# A nanobody against a response regulatory domain

The starting design is a nanobody (VHH) of 117 residues that meets its target, a response regulatory domain-containing protein, mainly through CDR2 and CDR3.

Target sequence: MTATILLIDDNAVQVATRQAILRRAGYYAIAVLNPKQALDQFQGSGFAAPIDLVITDHIMPGMNGSEFVSQLRQTQPLLPVLVISGLEEAEDEYTGLNVLFRLKPLPPDNLLASVDSLVAHPA

Starting nanobody: EVQLVESGGGLVQPGGSLTLSCAASGFTISNYALAWYRQAPGKKRELVAFISIGGAAFYMDSVKGRFTISRDNAKNSVYLQMNSLRAEDTAVYYCAARALNSRGISWGQGTLVTVSS

Folding the sequences together gives this model.
Amino acid sequence: MTATILLIDDNAVQVATRQAILRRAGYYAIAVLNPKQALDQFQGSGFAAPIDLVITDHIMPGMNGSEFVSQLRQTQPLLPVLVISGLEEAEDEYTGLNVLFRLKPLPPDNLLASVDSLVAHPA
Amino acid sequence: EVQLVESGGGLVQPGGSLTLSCAASGFTISNYALAWYRQAPGKKRELVAFISIGGAAFYMDSVKGRFTISRDNAKNSVYLQMNSLRAEDTAVYYCAARALNSRGISWGQGTLVTVSS
Repeated sequence: MTATILLIDDNAVQVATRQAILRRAGYYAIAVLNPKQALDQFQGSGFAAPIDLVITDHIMPGMNGSEFVSQLRQTQPLLPVLVISGLEEAEDEYTGLNVLFRLKPLPPDNLLASVDSLVAHPA
Repeated sequence: EVQLVESGGGLVQPGGSLTLSCAASGFTISNYALAWYRQAPGKKRELVAFISIGGAAFYMDSVKGRFTISRDNAKNSVYLQMNSLRAEDTAVYYCAARALNSRGISWGQGTLVTVSS
């Protein structure tokens, strides 16, 4: 079984880079540039496949990562979340939201190790 | 017939310890995230502890340092070690599981923990 990962990041270059890293490692990876659209898909018609892990940036226009995760947890309490942030102090915003928090820069091996701790490496 | 069966609940004095067990049958837990929830009388069911497929553990603030979630894939079981129990920990405790590639959660029937002097 292969995990499906949702990447949420308004930075198209950063998301494409992470998507390539995850796909090379054997994961399915879907990218969304707008956290509100991602929430609408969770609440509405859904994604084409079930989401097994969310990787979100913290600073995004309109809705930051902590606002996104807070709303996500209303319906997805067991969905693993990895937050990648340039701001160490942002971790406090995720108290009680059950996320794994990592600082930028996050090299490919560290990204993959974090993902593996949440969904296990593809067999 | 996916089943989750909790055990280990009972009456314990404040400051005491209990270990809850949850045995899974009809599936193997290796591709499941696992959790313990609890529900006190008249309260909403709340997440107590969660362990990811890869083994990362998460806890509600009020139980951090007192409770430990663990999984044993070989025994097809998840555990909650509860130490330094308090009256507010009194609740029915439920085991929950979420499969890889699934949108739903499977629930156990619950085991009662009563913390009372």

Numbering runs sequentially along each chain, with no antibody scheme. CDR3 lies across the target's N-terminus and its loop from Phe47 to Asp52. CDR2 meets a target helix at Ser117 to Val119, while several nonpolar binder side chains surround target Leu78. Nothing here is measured: the structures are predicted, and every verdict on binding is computed from them.

Each mutant is compared with the parent sequence, the best design so far. Mutations always refer to the binder.

## The tip of CDR3

Q: Binder Asn101 touches target Met1 and hydrogen-bonds to target Asp52 and the Thr2 backbone. N101D would impair recognition of the target. True?

A: True, predicted recognition is severely impaired, and no reliable pose emerges. Aspartate cannot donate side-chain hydrogen bonds, and its charge probably repels target Asp52.

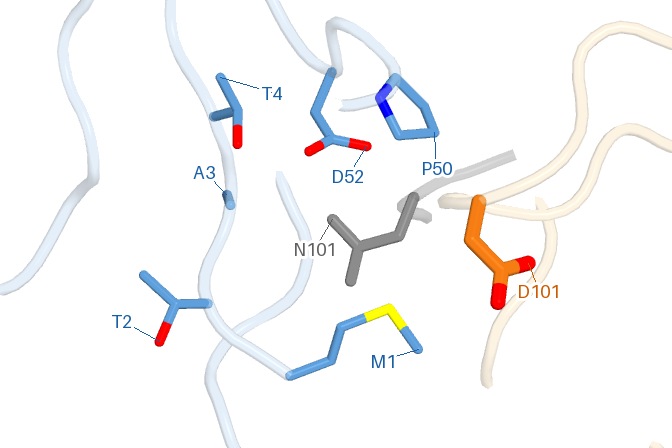
N101D near target Met1, Thr2 and Asp52, with the old side chain gray, the new one orange and target residues blue. Dashes in these pictures mark polar contacts in a single prediction; the text follows the consensus of the predictions, so the two can differ.

Q: Binder Arg103 rests on target Pro50 and hydrogen-bonds to the target's Phe47 backbone. Is the R103Y mutant worse at binding than the parent sequence?

A: Yes, it is predicted to be worse. Tyrosine meets target Phe42, Pro50 and Gln76 and bonds to the Ile51 backbone, but these contacts apparently do not replace what arginine supplies.

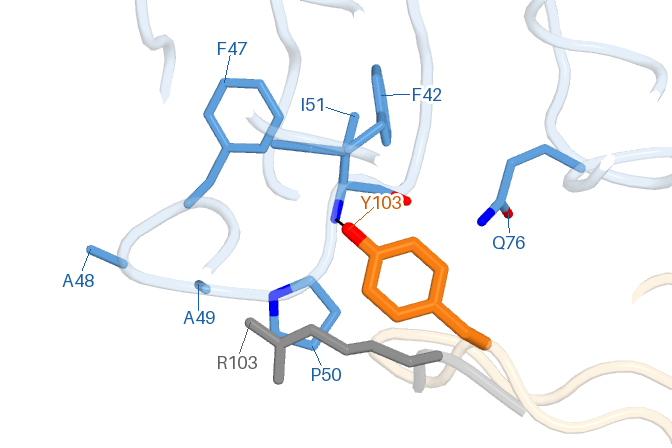
R103Y with target Phe42, Phe47, Pro50, Ile51 and Gln76.

## Around the two ends of the target chain

Q: Binder Ser30 in CDR1 has no lasting contact, and Ala56 in CDR2 only grazes target Ser117 and Leu118. Would S30I with A56R make the binder better?

A: Probably, yes, and both are carried forward. Binder Ile30 and Ile53 now touch target His121. Arg56 lies against target Leu100 and Leu118 and hydrogen-bonds to Ser117, while binder Gly55 loses its backbone bond to that serine. Arginine's reach may outweigh the like charge of nearby target Arg102, but this mutant cannot separate the two mutations.

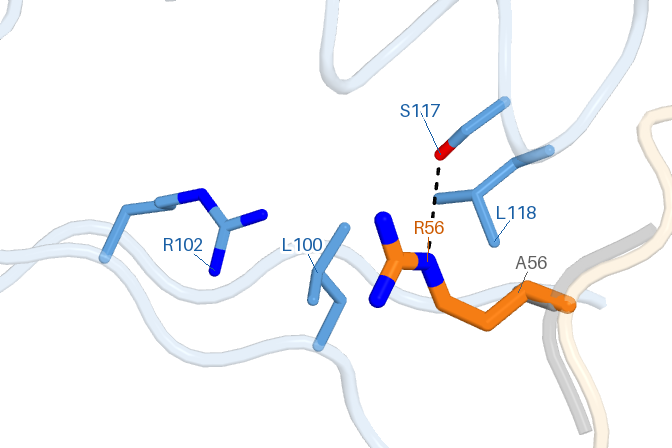
A56R with target Leu100, Arg102, Ser117 and Leu118.

Q: Binder Ser52 in CDR2 bonds to the target's Ser117 backbone and touches its Leu118. S52T would impair recognition. True?

A: Not true; predicted recognition improves, and S52T joins the parent sequence. The contacts stay the same, so they do not explain the gain. Threonine keeps the hydroxyl, and its branching may steady the loop.

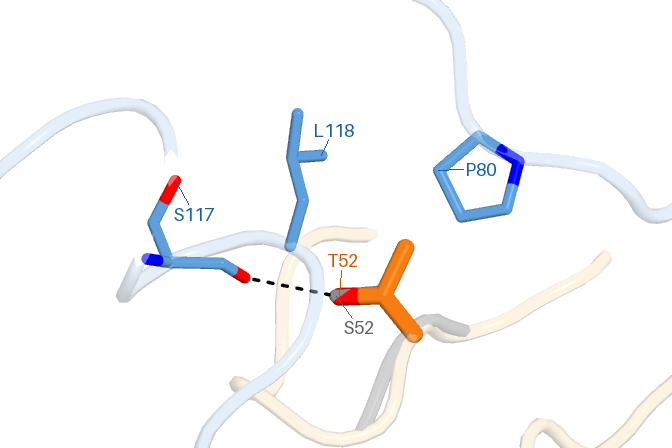
S52T with target Pro80, Ser117 and Leu118.

Q: Binder Leu100 in CDR3 nestles against target Met1, Ala3 and Asp52. Is the L100F mutant worse at binding than the parent sequence?

A: Yes, far worse in the prediction. The ring adds contact with target Thr2, and new hydrogen bonds form elsewhere, but binder Asn101 loses its side-chain bonds to target Thr2 and Asp52. The extra bulk probably displaces this neighbour.

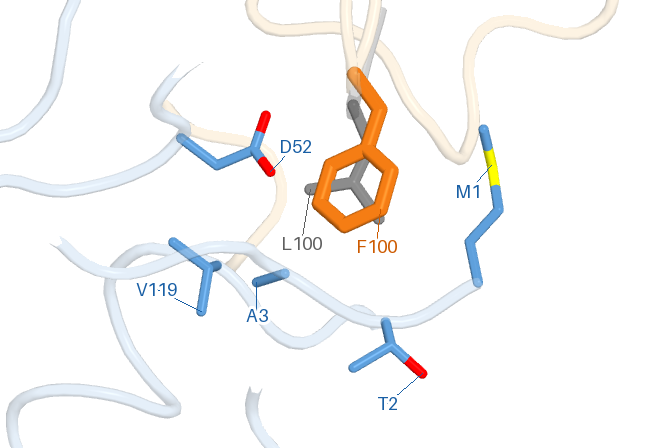
L100F with target Met1, Thr2, Ala3 and Asp52.

Q: Binder Gly54 in CDR2 skims target Asp116 through Ala120, as well as Pro122. Would G54E make the binder better?

A: Probably not; it looks far worse, with no convincing bound arrangement. Glutamate may be too large for this close approach, and it brings negative charge near target Asp116.

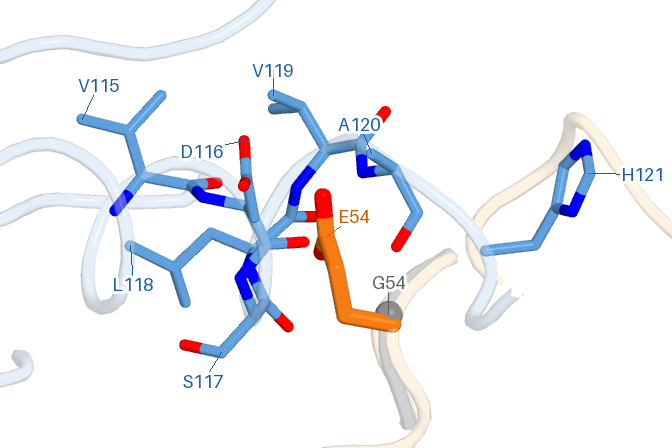
G54E laid onto the parent's pose, beside target Asp116 through His121.

Q: A smaller side chain at that same glycine, G54S, would impair recognition. True?

A: True, modelled recognition is greatly impaired, and the pose is again uncertain. Since serine is neutral, charge cannot explain both results. The loop likely needs glycine's tiny size or unusual backbone freedom.

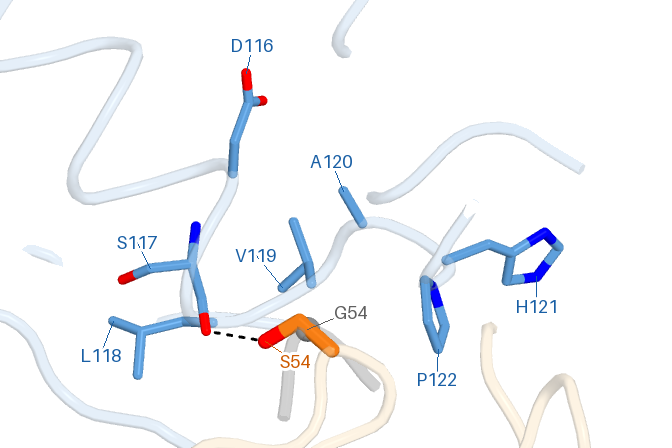
G54S beside target Asp116 through Pro122.

Q: Binder Ala33 in CDR1 makes no consistent target contact. Is the A33V mutant worse at binding than the parent sequence?

A: No, it is predicted to be better, and it is kept. Valine only brushes target Leu78, but binder Thr52 now reaches target Pro80. The added bulk may help by supporting CDR2.

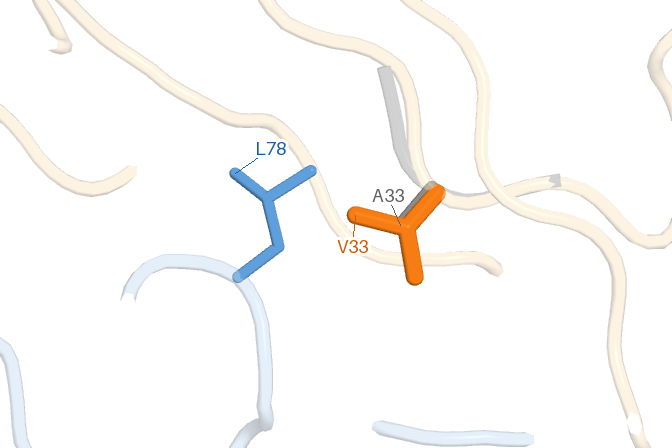
A33V with target Leu78.

## The nonpolar contacts and their rim

Q: Binder Phe58 in CDR2 covers target Asn98, Val99 and Leu118. Would F58D make the binder better?

A: Probably not; it looks much worse and cannot be placed reliably on the target. A short, charged side chain is presumably a poor substitute for a ring on this largely nonpolar patch.

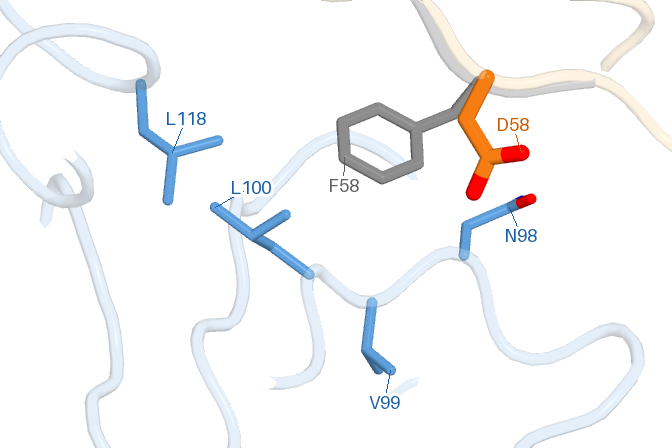
F58D laid onto the parent's pose, with target Asn98, Val99 and Leu118.

Q: Binder Tyr59 in CDR2 just reaches target Asn98, and binder Arg103 still holds target Phe47 and Pro50. Y59R with R103Y would impair recognition. True?

A: Not true; predicted recognition stays about steady, and neither mutation is kept. Arg59 remains marginal, while Tyr103 touches target Pro50 without the backbone bond. R103Y alone fares worse earlier, so either Arg59 or the changed parent may compensate.

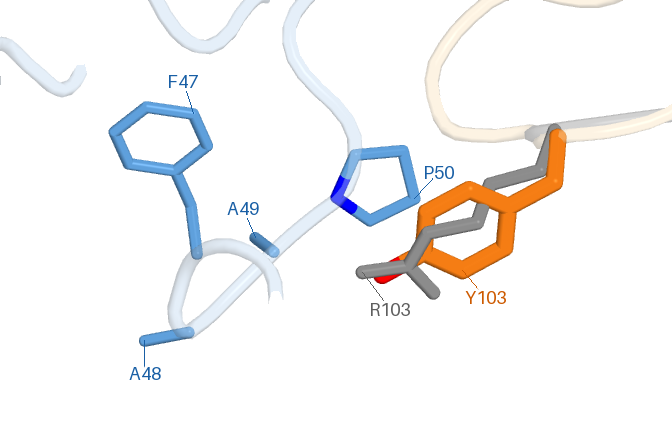
R103Y beside target Phe47 through Pro50.

Q: Return to binder Leu100, against target Met1, Ala3 and Asp52. Is the L100Y mutant worse at binding than the parent sequence?

A: Yes, it is computed to be worse. Tyrosine keeps those contacts and adds target Val119, but binder Asn101 loses its bond to target Thr2, and binder Arg103 leaves target Pro50. Again a ring seems to unsettle the loop.

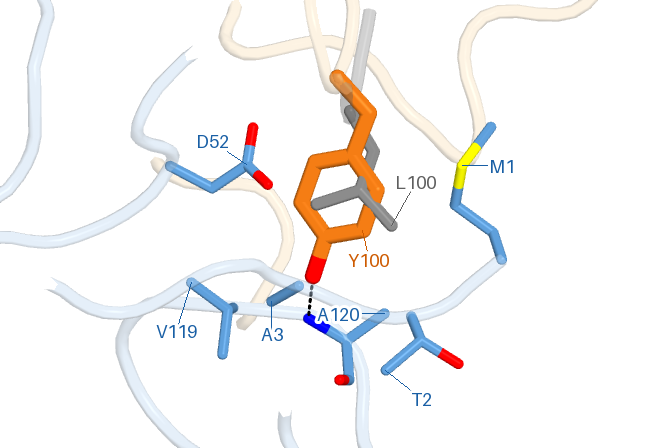
L100Y with target Met1, Ala3, Asp52 and Val119.

Q: Binder Ala35 in CDR1 touches target Leu78, while binder Arg103 engages target Phe47 and Pro50. Would A35L with R103F make the binder better?

A: Probably not; it looks far worse, with no trustworthy pose. Leucine may crowd target Leu78, and phenylalanine cannot make arginine's hydrogen bond. Either or both could be responsible.

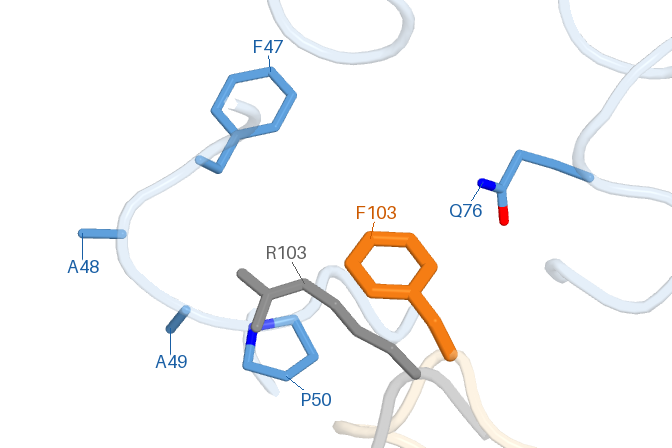
R103F laid onto the parent's pose, with target Phe47, Pro50 and Gln76.

Q: In the current parent, binder Ile30 no longer holds a steady contact. Reverting it with I30S would impair recognition. True?

A: Not true; modelled recognition is about the same, and Ile30 stays. Serine also lacks a lasting contact, though binder Asn101 regains target Met1. This hints that A56R drives the earlier paired gain, although the parent has since changed.

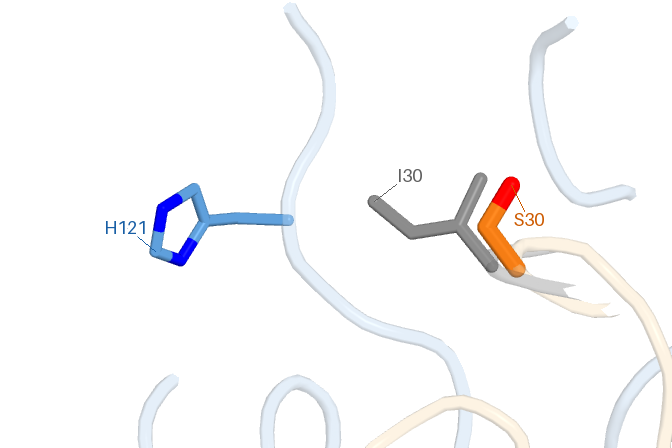
I30S with target His121.

## CDR3 along the target's Ile51 and Asp52

Q: Binder Arg98 hydrogen-bonds to the target's Ile51 backbone and leans on its Leu78. Is the R98W mutant worse at binding than the parent sequence?

A: Yes, it is predicted to be far worse, and no dependable complex appears. The rigid indole probably cannot follow arginine's flexible path to that backbone.

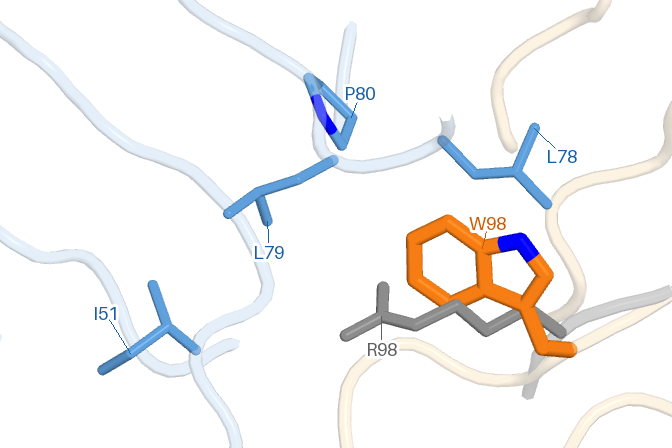
R98W laid onto the parent's pose, with target Ile51, Leu78 and Pro80.

Q: Would trimming that same arginine, with R98A, make the binder better?

A: Probably not; it looks much worse. Alanine hardly reaches target Leu78. Binder Asn101 gains contact with target Met1 and Pro50, but it and binder Arg103 lose their bonds to the target backbone. Arg98 seems to position the rest of CDR3.

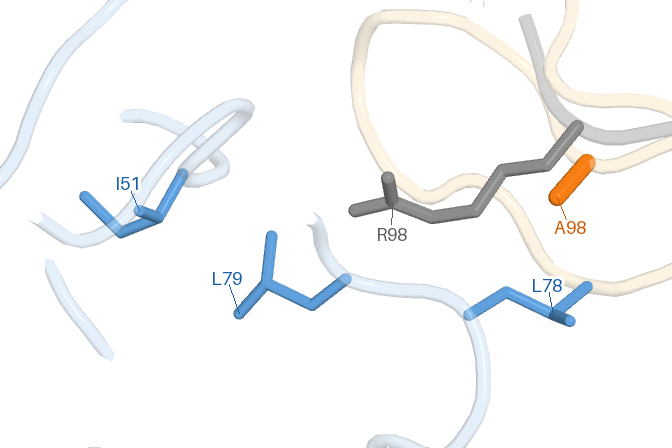
R98A with target Ile51, Leu78 and Leu79.

Q: Binder Gly55 lightly touches target Ser117, while binder Arg98 spans target Ile51 and Leu78. G55K with R98Y would impair recognition. True?

A: True, predicted recognition falls sharply, leaving no credible pose. Losing Arg98 could be enough, given its other replacements, so the effect of Lys55 remains unknown.

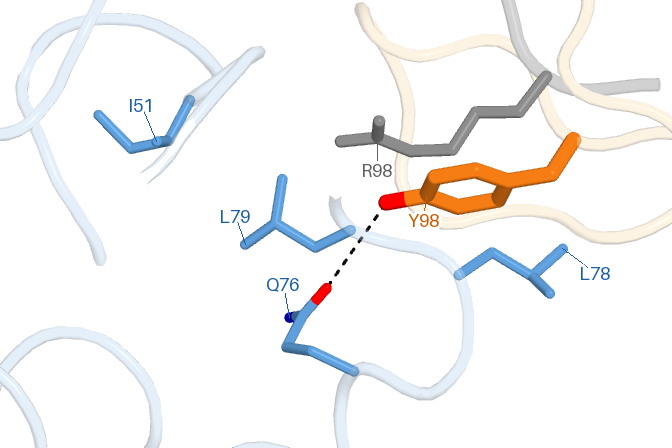
R98Y with target Ile51, Gln76 and Leu78.

Q: Binder Asn101 bonds to the target's Thr2 backbone and holds target Asp52 through both side chain and backbone. Is the N101Y mutant worse at binding than the parent sequence?

A: Yes, far worse as modelled. Tyrosine touches target Met1 and keeps the backbone bond to Asp52, but the side-chain bonds vanish, and binder Leu100 loses target Met1. Together with N101D, this suggests a need for a compact, neutral amide.

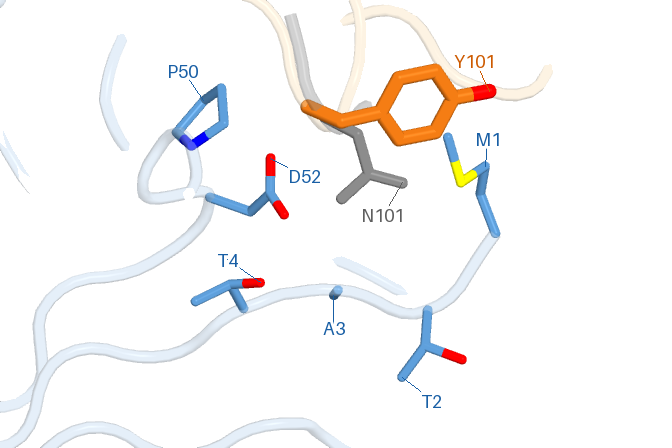
N101Y with target Met1, Thr2 and Asp52.

Q: Binder Ala99 has no persistent contact with the target. Would A99R make the binder better?

A: Probably, yes, and it enters the parent sequence. Arg99 lies against target Met1, although binder Arg98 gives up target Leu78. The long side chain may help by covering more of the target's N-terminus.

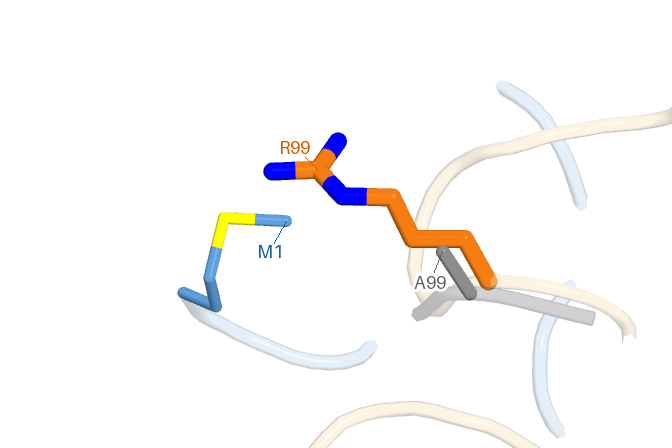
A99R with target Met1.

Q: Binder Leu100 still sits against target Met1, Ala3 and Asp52. L100G would impair recognition. True?

A: True, computed recognition is severely impaired. Glycine merely grazes target Ile51 and Asp52, and binder Asn101 and Arg103 lose their side-chain hydrogen bonds to the target. Since larger and smaller replacements both disturb Asn101, leucine probably fits well enough to brace the loop.

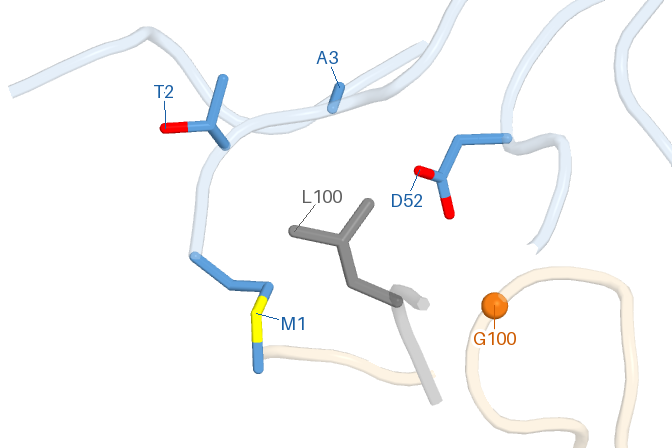
L100G with target Met1, Thr2, Ala3 and Asp52.

## The whole interface

The best design carries S30I, A33V, S52T, A56R and A99R. It is predicted to bind far better than the start, with a confidently modelled interface.

Final nanobody: EVQLVESGGGLVQPGGSLTLSCAASGFTIINYVLAWYRQAPGKKRELVAFITIGGRAFYMDSVKGRFTISRDNAKNSVYLQMNSLRAEDTAVYYCAARRLNSRGISWGQGTLVTVSS

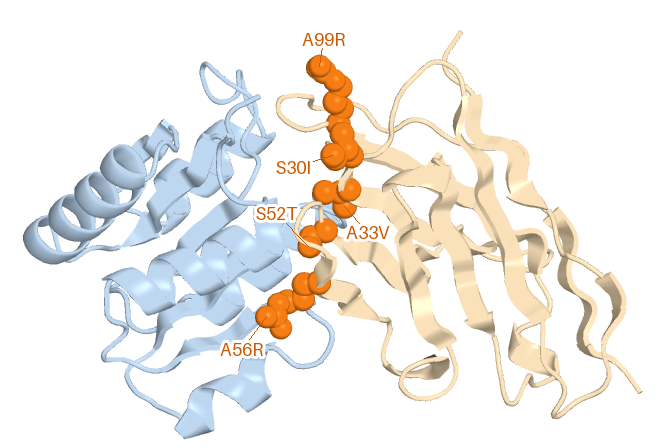
The final complex, with the target pale blue, the binder pale orange and side chains that differ from the start as orange spheres.

What does this target want? In CDR3, the predictions favor a precise polar network. Binder Arg98 forms a salt bridge with target Asp52 in the final model, binder Asn101 bonds to target Thr2 and Asp52, and binder Arg103 reaches the target's Phe47 backbone. A leucine at binder position 100 and an arginine at 99 cover the target's N-terminus.

In CDR2, they favor threonine at 52, glycine at 54, an aromatic ring at 58 and probably arginine at 56, all near target Leu118. Around target Leu78, they favor a modest valine at binder position 33, with binder Ala35, Tyr37, Leu47, Phe50 and Ile105 forming a largely nonpolar surround.

The predictions argue against acidic residues at binder positions 58 and 101, a side chain at 54, rings at 100 or 101, glycine at 100, and replacing Arg98. A new contact seems to be a poor trade when it costs CDR3 its hydrogen bonds to the target's N-terminus.